Student: The target is the ElaA protein from Halolactibacillus, or perhaps one domain of it, with this sequence: MSWHVKTFQDLSPHKWYEIAKLRSDVFIVEQTSAYHEFDDLDQQSLHLYYEDEGKVVSYCRIIPEGYVYSEATISRVIVKKSHRKTGLGKQLLKRAVEVASEADTKSIQIQAEQYLTEFYQGFGFEVISEPYLDCDIYHVDMIRRRKDVSSQTI
The first parent sequence is a nanobody of 125 residues: QVQLVESGGGLVQTGGSLRLSCAASGRLSKNFIMGWFRQAPGKEREFVSSIRNPRDRPFYANSVKGRFTISRDNAKNTVYLQMNSLKAEDTAVYYCAAGRPGARGLKSPENYQYWGQGTQVTVSS
What does the site look like?

Tutor: It mixes loops and strands. The target offers aromatic and nonpolar surface at Y35, Y67, V68, Y69 and Y132, with acidic residues D40, E113, D134 and D141 among them. In the parent sequence, the binder's CDR3 does most of the work: its R100 pairs with the target's D141, and its R104 reaches the target's Q31 and Y35. All structures and binding outcomes here are computed by a structure prediction model; no assay has tested them.

Student: The first substitution is F59Y, in the binder's CDR2. How does it do?

Tutor: It comes out ahead in the prediction, so Y59 joins the parent sequence. Both the old phenylalanine and the new tyrosine pack against the target's H36. Tyrosine keeps the aromatic ring and adds a hydroxyl, which may suit this polar edge better, though no new hydrogen bond appears.

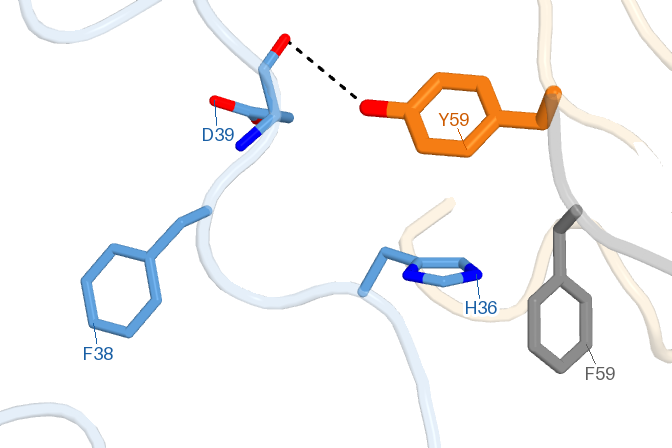
F59Y beside the target's H36, F38 and D39, with the old side chain gray, the new one orange and the target's residues blue. Throughout, dashed lines are the polar contacts of just the one model drawn; the text goes by what most predictions agree on, which may be fewer bonds.

Student: Next is N31D+P101A+G102E, one change in CDR1 and two in CDR3.

Tutor: Predicted affinity falls sharply, and the parent sequence stays. Before, the binder's N31 lies on the target's Y69, P101 packs against V68 and Y69, and G102 sits lightly near several residues, including D134. Afterwards the model finds no definite placement for any of the three. Two new acids near an acidic patch may be repelled, but the round can't say which substitution does the harm.

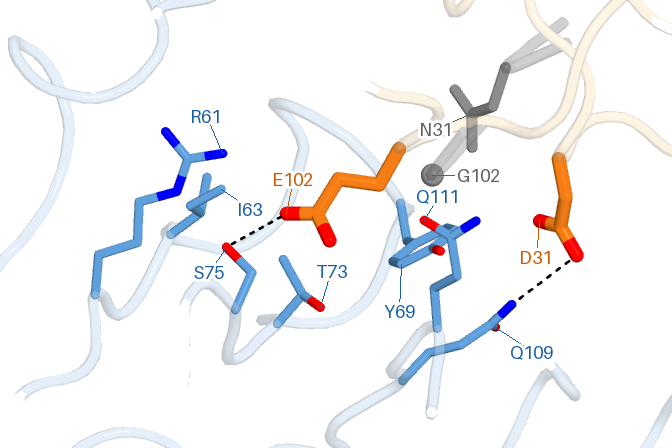
N31D and G102E near the target's Y69, Q109 and Q111.

Student: What about G105D, in CDR3?

Tutor: The predicted effect is positive, and D105 is carried forward. The binder's backbone at 105 keeps its hydrogen bond to the target's D134. Elsewhere, the salt bridge from the binder's R100 to the target's D141 drops out. The contacts therefore don't explain the gain.

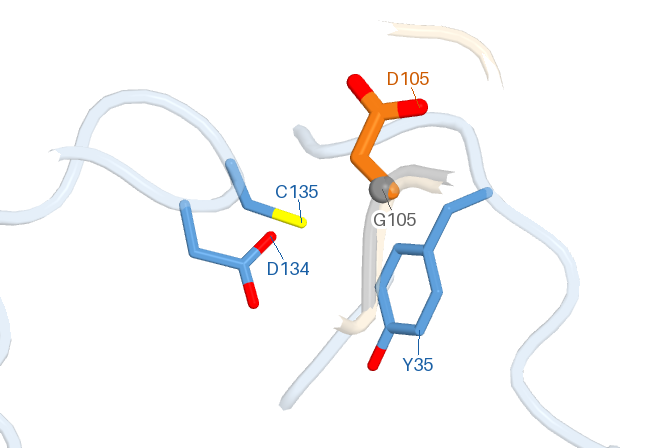
G105D near the target's Y35, D134 and C135.

Student: Now N31L+R104Y+E110I, which touches CDR1 once and CDR3 twice.

Tutor: This one is much less likely to bind, by the model, so the parent sequence is unchanged. R104 is a hub: it hydrogen-bonds to the target's Q31 and Y35, packs on Y35, R76 and C135, and its backbone bonds to D134. N31 rests on the target's V68, and E110 only grazes L133. None of the three replacements has a trustworthy position. Losing arginine's positive charge in an acidic setting is a plausible cause, but the three changes come together.

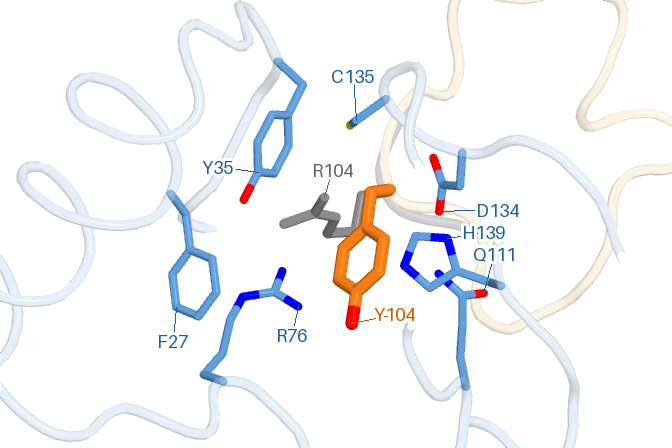
R104Y, laid onto the earlier pose, near the target's Y35, D134 and H139.

Student: Then N31S+Y59F, which returns position 59 to phenylalanine.

Tutor: It is predicted to diminish binding by a wide margin, and Y59 and N31 remain. The shorter S31 only brushes the target's V68 and Y69, while F59 leaves H36 and lies loosely near D40. N111 in the binder also stops packing on the target's D134, and D105 gives up its backbone bond there. New contacts from P54, R55 and D105 don't make up for this. Weaker reach from serine may contribute, but the two substitutions can't be separated.

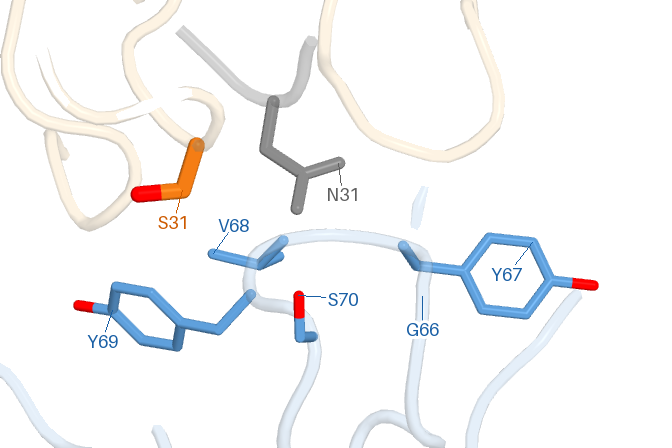
N31S near the target's Y67, V68 and Y69.

Student: How about R57Y, alone in CDR2?

Tutor: It falls behind in the prediction, so R57 stays. That is instructive, because the new residue gains contacts: R57 hardly meets the target's D40, whereas Y57 packs on it and its side chain hydrogen-bonds to D40's backbone. Meanwhile the binder's N31 loses V68, Y59 loses H36 and R104 loses its bond to Y35. One local gain may cost more than it brings, and tyrosine also gives up a positive charge near an acid.

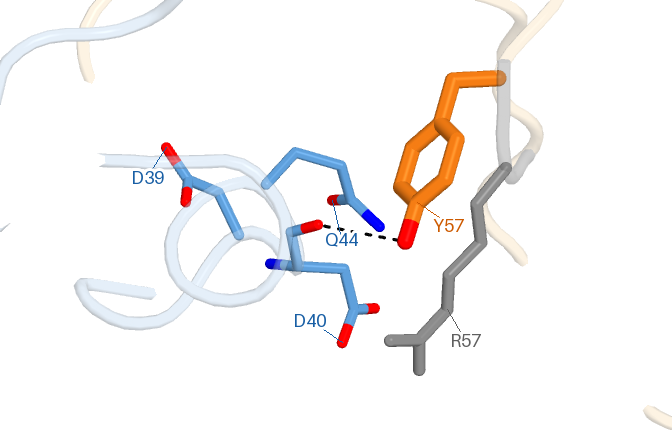
R57Y near the target's D39, D40 and Q44.

Student: And R57A+R104F, one in CDR2 and one in CDR3?

Tutor: Predicted affinity drops heavily, and both arginines are kept. Neither A57 nor F104 gets a dependable position. Phenylalanine can still offer a ring to the target's Y35, but not arginine's charge or hydrogen bonds to Q31 and Y35. That probably matters, although R57A may share the blame.

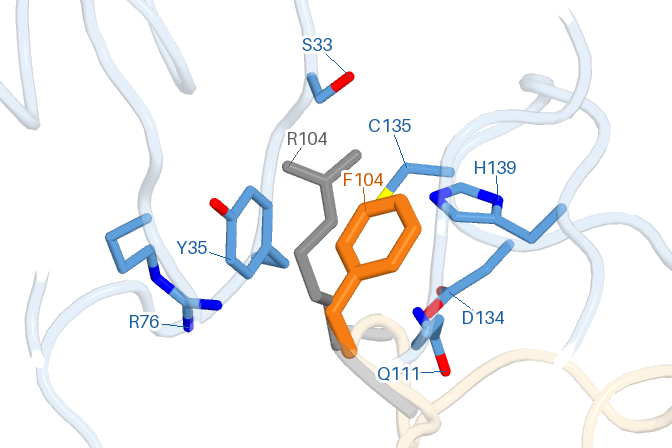
R104F, laid onto the earlier pose, near the target's Y35, D134 and H139.

Student: P54W+L106I comes next, in CDR2 and CDR3.

Tutor: This pair is more likely to bind, by the model, and both changes enter the parent sequence. P54 has no lasting contact beforehand. W54 packs on the target's L41, Y67 and V68, and its side chain hydrogen-bonds to the backbone of D39. The binder's R55 also forms a salt bridge with the target's D40, while N111 stops packing on D134. Position 106 touches nothing steadily before or after, so the large nonpolar ring at 54 is the likelier source of the gain, though not a proven one.

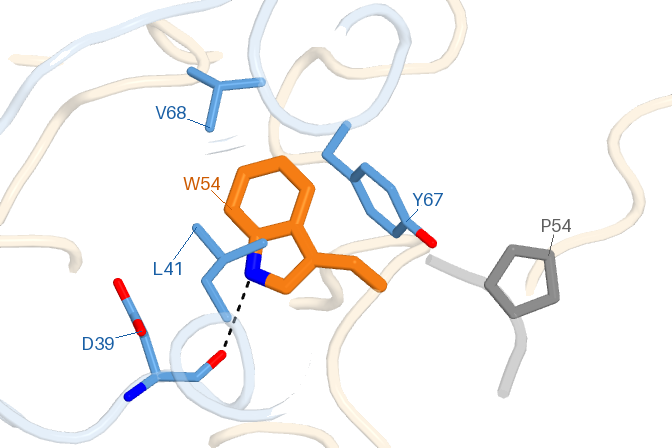
P54W near the target's D39, L41, Y67 and V68.

Student: Now W54V+E110S+N111T, which changes position 54 again along with two CDR3 residues.

Tutor: It is predicted to boost binding, so all three are carried forward. The binder settles in a shifted pose. V54 is smaller than tryptophan yet packs on the target's G66, Y67, V68 and Y69. S110 pairs backbone to backbone with C135, and T111 keeps the hydrogen bond to D134 that N111 had. R100 regains its salt bridge with D141, R104 gains one with E113, and D105 now packs on Y35. The price is R55's contact with D40 and N31's with V68. The added charge pairing may help, but the credit belongs to the group.

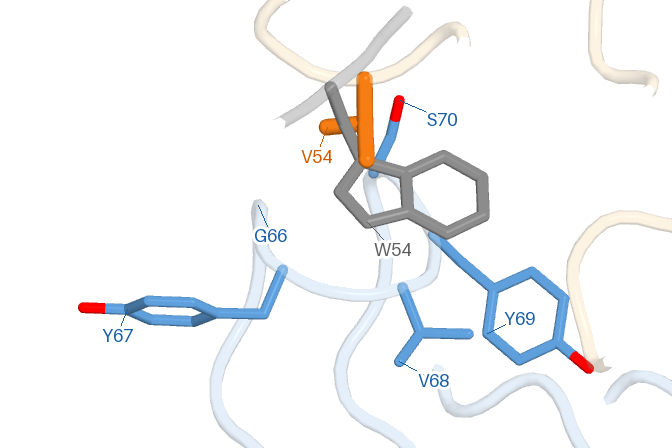
W54V near the target's G66, Y67, V68 and Y69.

Student: What of R100I+G102S+Q113N, all in CDR3?

Tutor: The predicted effect is strongly negative, and the parent sequence holds. R100 packs on the target's Y132 and pairs with D141, while Q113 packs on Y132 and its side chain hydrogen-bonds to L133's backbone. No reliable placement survives for the replacements. Isoleucine can't form a salt bridge, which may be part of the problem, but the effects of the three are tangled.

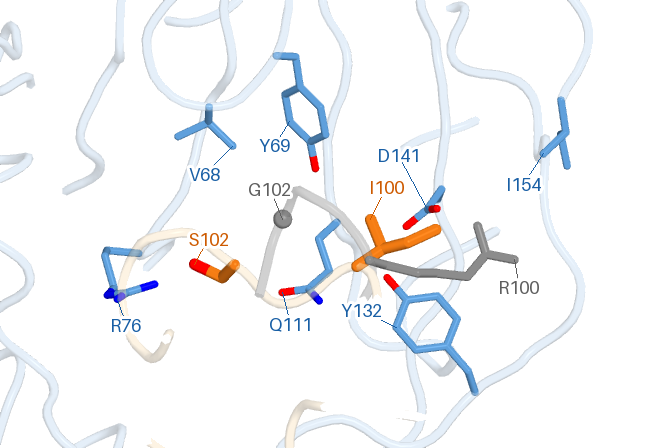
R100I and G102S, laid onto the earlier pose, near the target's Y69, Y132 and D141.

Student: V54I+R104K keeps the general character of both residues. Does it matter?

Tutor: Hardly: the prediction puts it level with the parent sequence, which is therefore retained. I54 still packs on the target's G66, Y67 and Y69. K104 loses the hydrogen bonds to Q31 and H139 and the salt bridge with E113, yet it packs on Y35, D134 and C135 and keeps its backbone bond to D134. Preserving a nonpolar side chain at 54 and a positive charge at 104 may be enough.

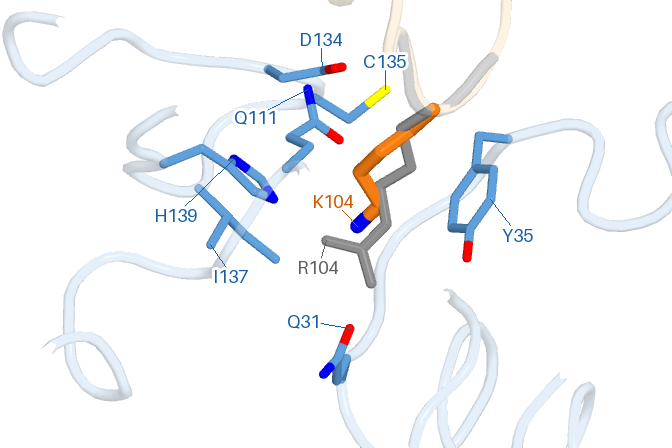
R104K near the target's Q31, Y35, D134 and H139.

Student: R52K+R57A+T111N mixes two CDR2 changes with one in CDR3.

Tutor: It lands far behind in the prediction and is not adopted. The pose shifts: V54 loses the target's G66 and V68, and R104 loses its hydrogen bond to Q31. N31, Y59 and P101 gain packing, and N111 keeps the bond to D134 while packing on it too. K52 barely meets D39, and A57 meets nothing steadily. The loss of good contacts at V54 and R104 fits the result, but no single substitution can be blamed here.

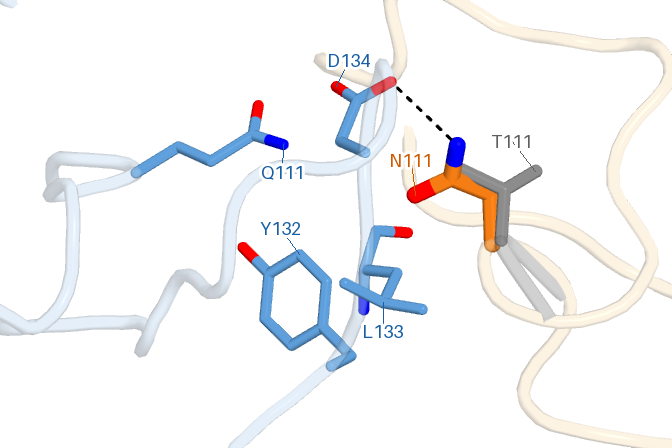
T111N near the target's Y132, L133 and D134.

Student: And R100T+P101Q, neighbours in CDR3?

Tutor: This pair is far less likely to bind, by the model, so R100 and P101 stay. R100 holds the target's Y132 and D141, and P101 packs on Y69; neither replacement finds a convincing position. Threonine is shorter and uncharged, so it can't replace the pairing with D141. How much P101Q adds is unknown.

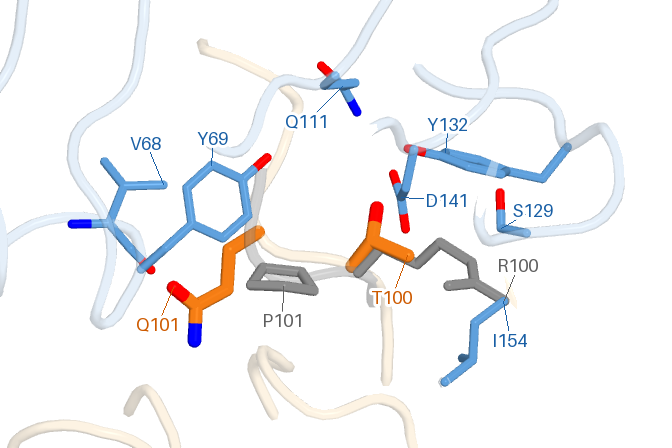
R100T and P101Q, laid onto the earlier pose, near the target's Y69, Y132 and D141.

Student: What does D105Y do on its own?

Tutor: Predicted affinity falls, and D105 is kept. The aspartate packs on the target's Y35 and H36 and hydrogen-bonds to H36 through both its side chain and its backbone. Y105 still packs on both residues, but the hydrogen bonds go. An acid beside a histidine is probably worth more here than an extra ring.

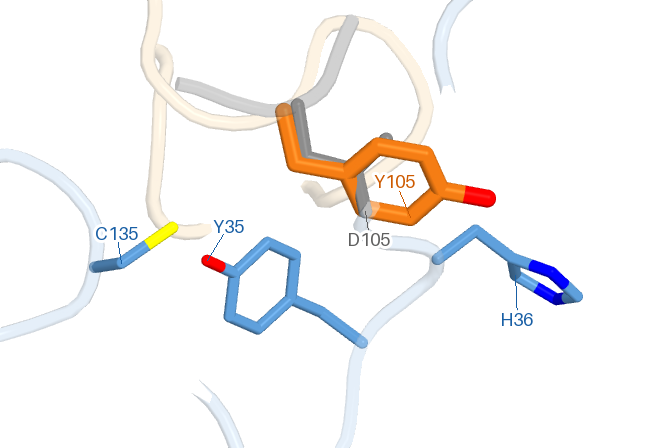
D105Y near the target's Y35, H36 and C135.

Student: T111N by itself, then?

Tutor: Even alone, it is predicted to weaken binding greatly, so T111 remains. N111 keeps the hydrogen bond to the target's D134 and even packs on it, but the neighbouring S110 loses its backbone pairing with C135. The bulkier amide may disturb that stretch. This also shows that T111N is enough to sink the earlier trio, whatever R52K and R57A do.

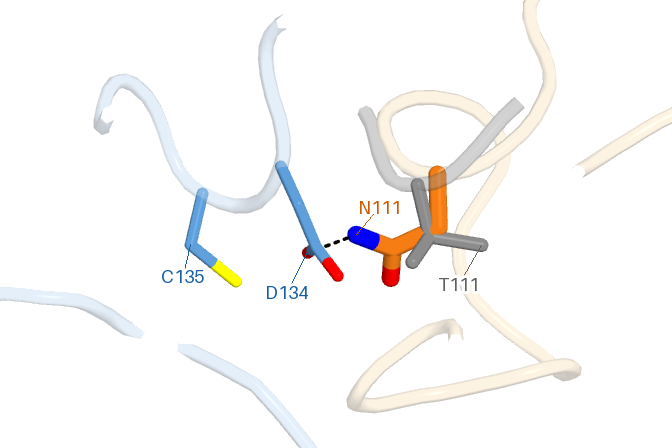
T111N near the target's D134 and C135.

Student: P101R+R104L+S110R changes three CDR3 positions.

Tutor: It trails the parent sequence badly in the prediction and is dropped. P101's packing on Y69, R104's bonds and charge pairing, and S110's backbone link to C135 all give way to side chains the model can't place with confidence. Leucine lacks the charge to pair with the target's E113, a likely weakness, though the two added arginines may hurt as well.

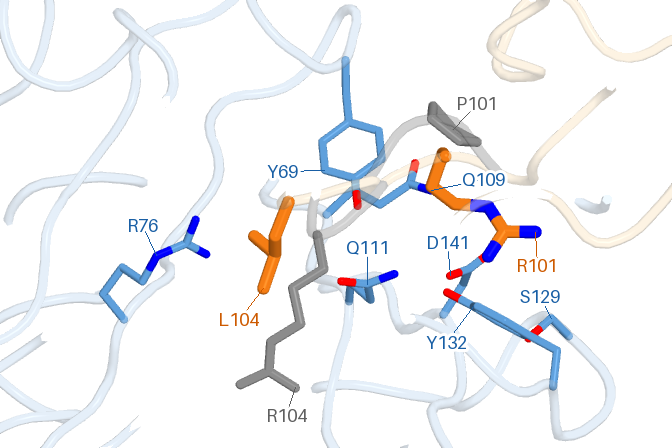
P101R and R104L, laid onto the earlier pose, near the target's Y69, Q111 and D141.

Student: And T111S?

Tutor: It makes next to no difference in the prediction, and the parent sequence keeps T111. S111 holds the same hydrogen bond to the target's D134, and G102 gains a backbone bond to Q111. Both side chains are small and carry a hydroxyl, which may be why they are interchangeable.

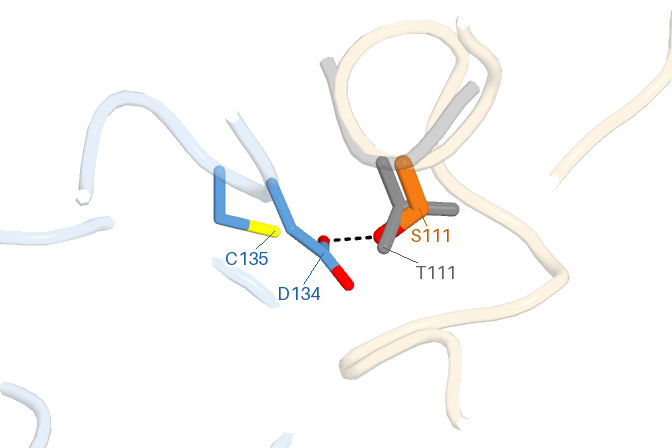
T111S near the target's D134 and C135.

Student: Which sequence ends up best?

Tutor: The one carrying F59Y, P54V, G105D, L106I, E110S and N111T, predicted to bind far better than the starting nanobody: QVQLVESGGGLVQTGGSLRLSCAASGRLSKNFIMGWFRQAPGKEREFVSSIRNVRDRPYYANSVKGRFTISRDNAKNTVYLQMNSLKAEDTAVYYCAAGRPGARDIKSPSTYQYWGQGTQVTVSS

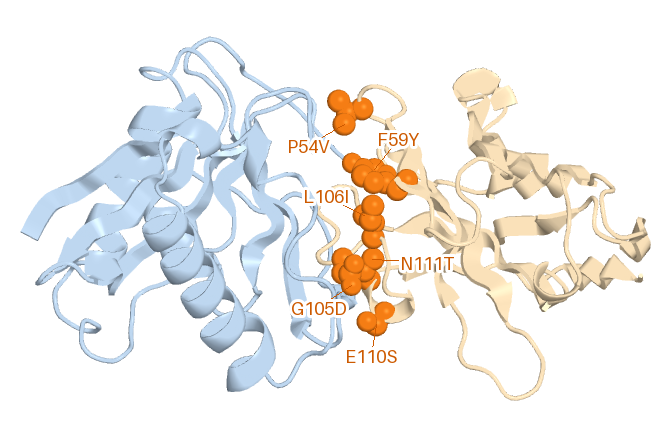
The whole final complex, target pale blue and binder pale orange, with side chains that differ from the start as orange spheres.

Student: So what does this target want from a binder?

Tutor: The predictions favor a positively charged CDR3 anchor at 104, among the target's Y35, E113 and D134. Lysine is tolerated there alongside V54I, while every group that puts tyrosine, phenylalanine or leucine there fails. Arginine at 100 suits Y132 and D141, though its salt bridge comes and goes, and its replacements are tested only in company. Position 105 favors aspartate, near Y35 and H36; both single changes there support it. Position 111 wants a small hydroxyl side chain facing D134, and asparagine is best avoided in the final setting.

In CDR2, position 54 favors a nonpolar side chain against G66, Y67 and Y69, and R57 is better left alone than turned into tyrosine. Tyrosine at 59 helps early on, although its contact with H36 is absent from the final pose. Changes at P101 and Q113 appear only in failing groups, so keeping both is the cautious choice. S110 fits through its backbone, and bulky replacements there also fail only in groups. Above all, a new contact is no guarantee: R57Y and T111N both gain one and still lose ground in the prediction.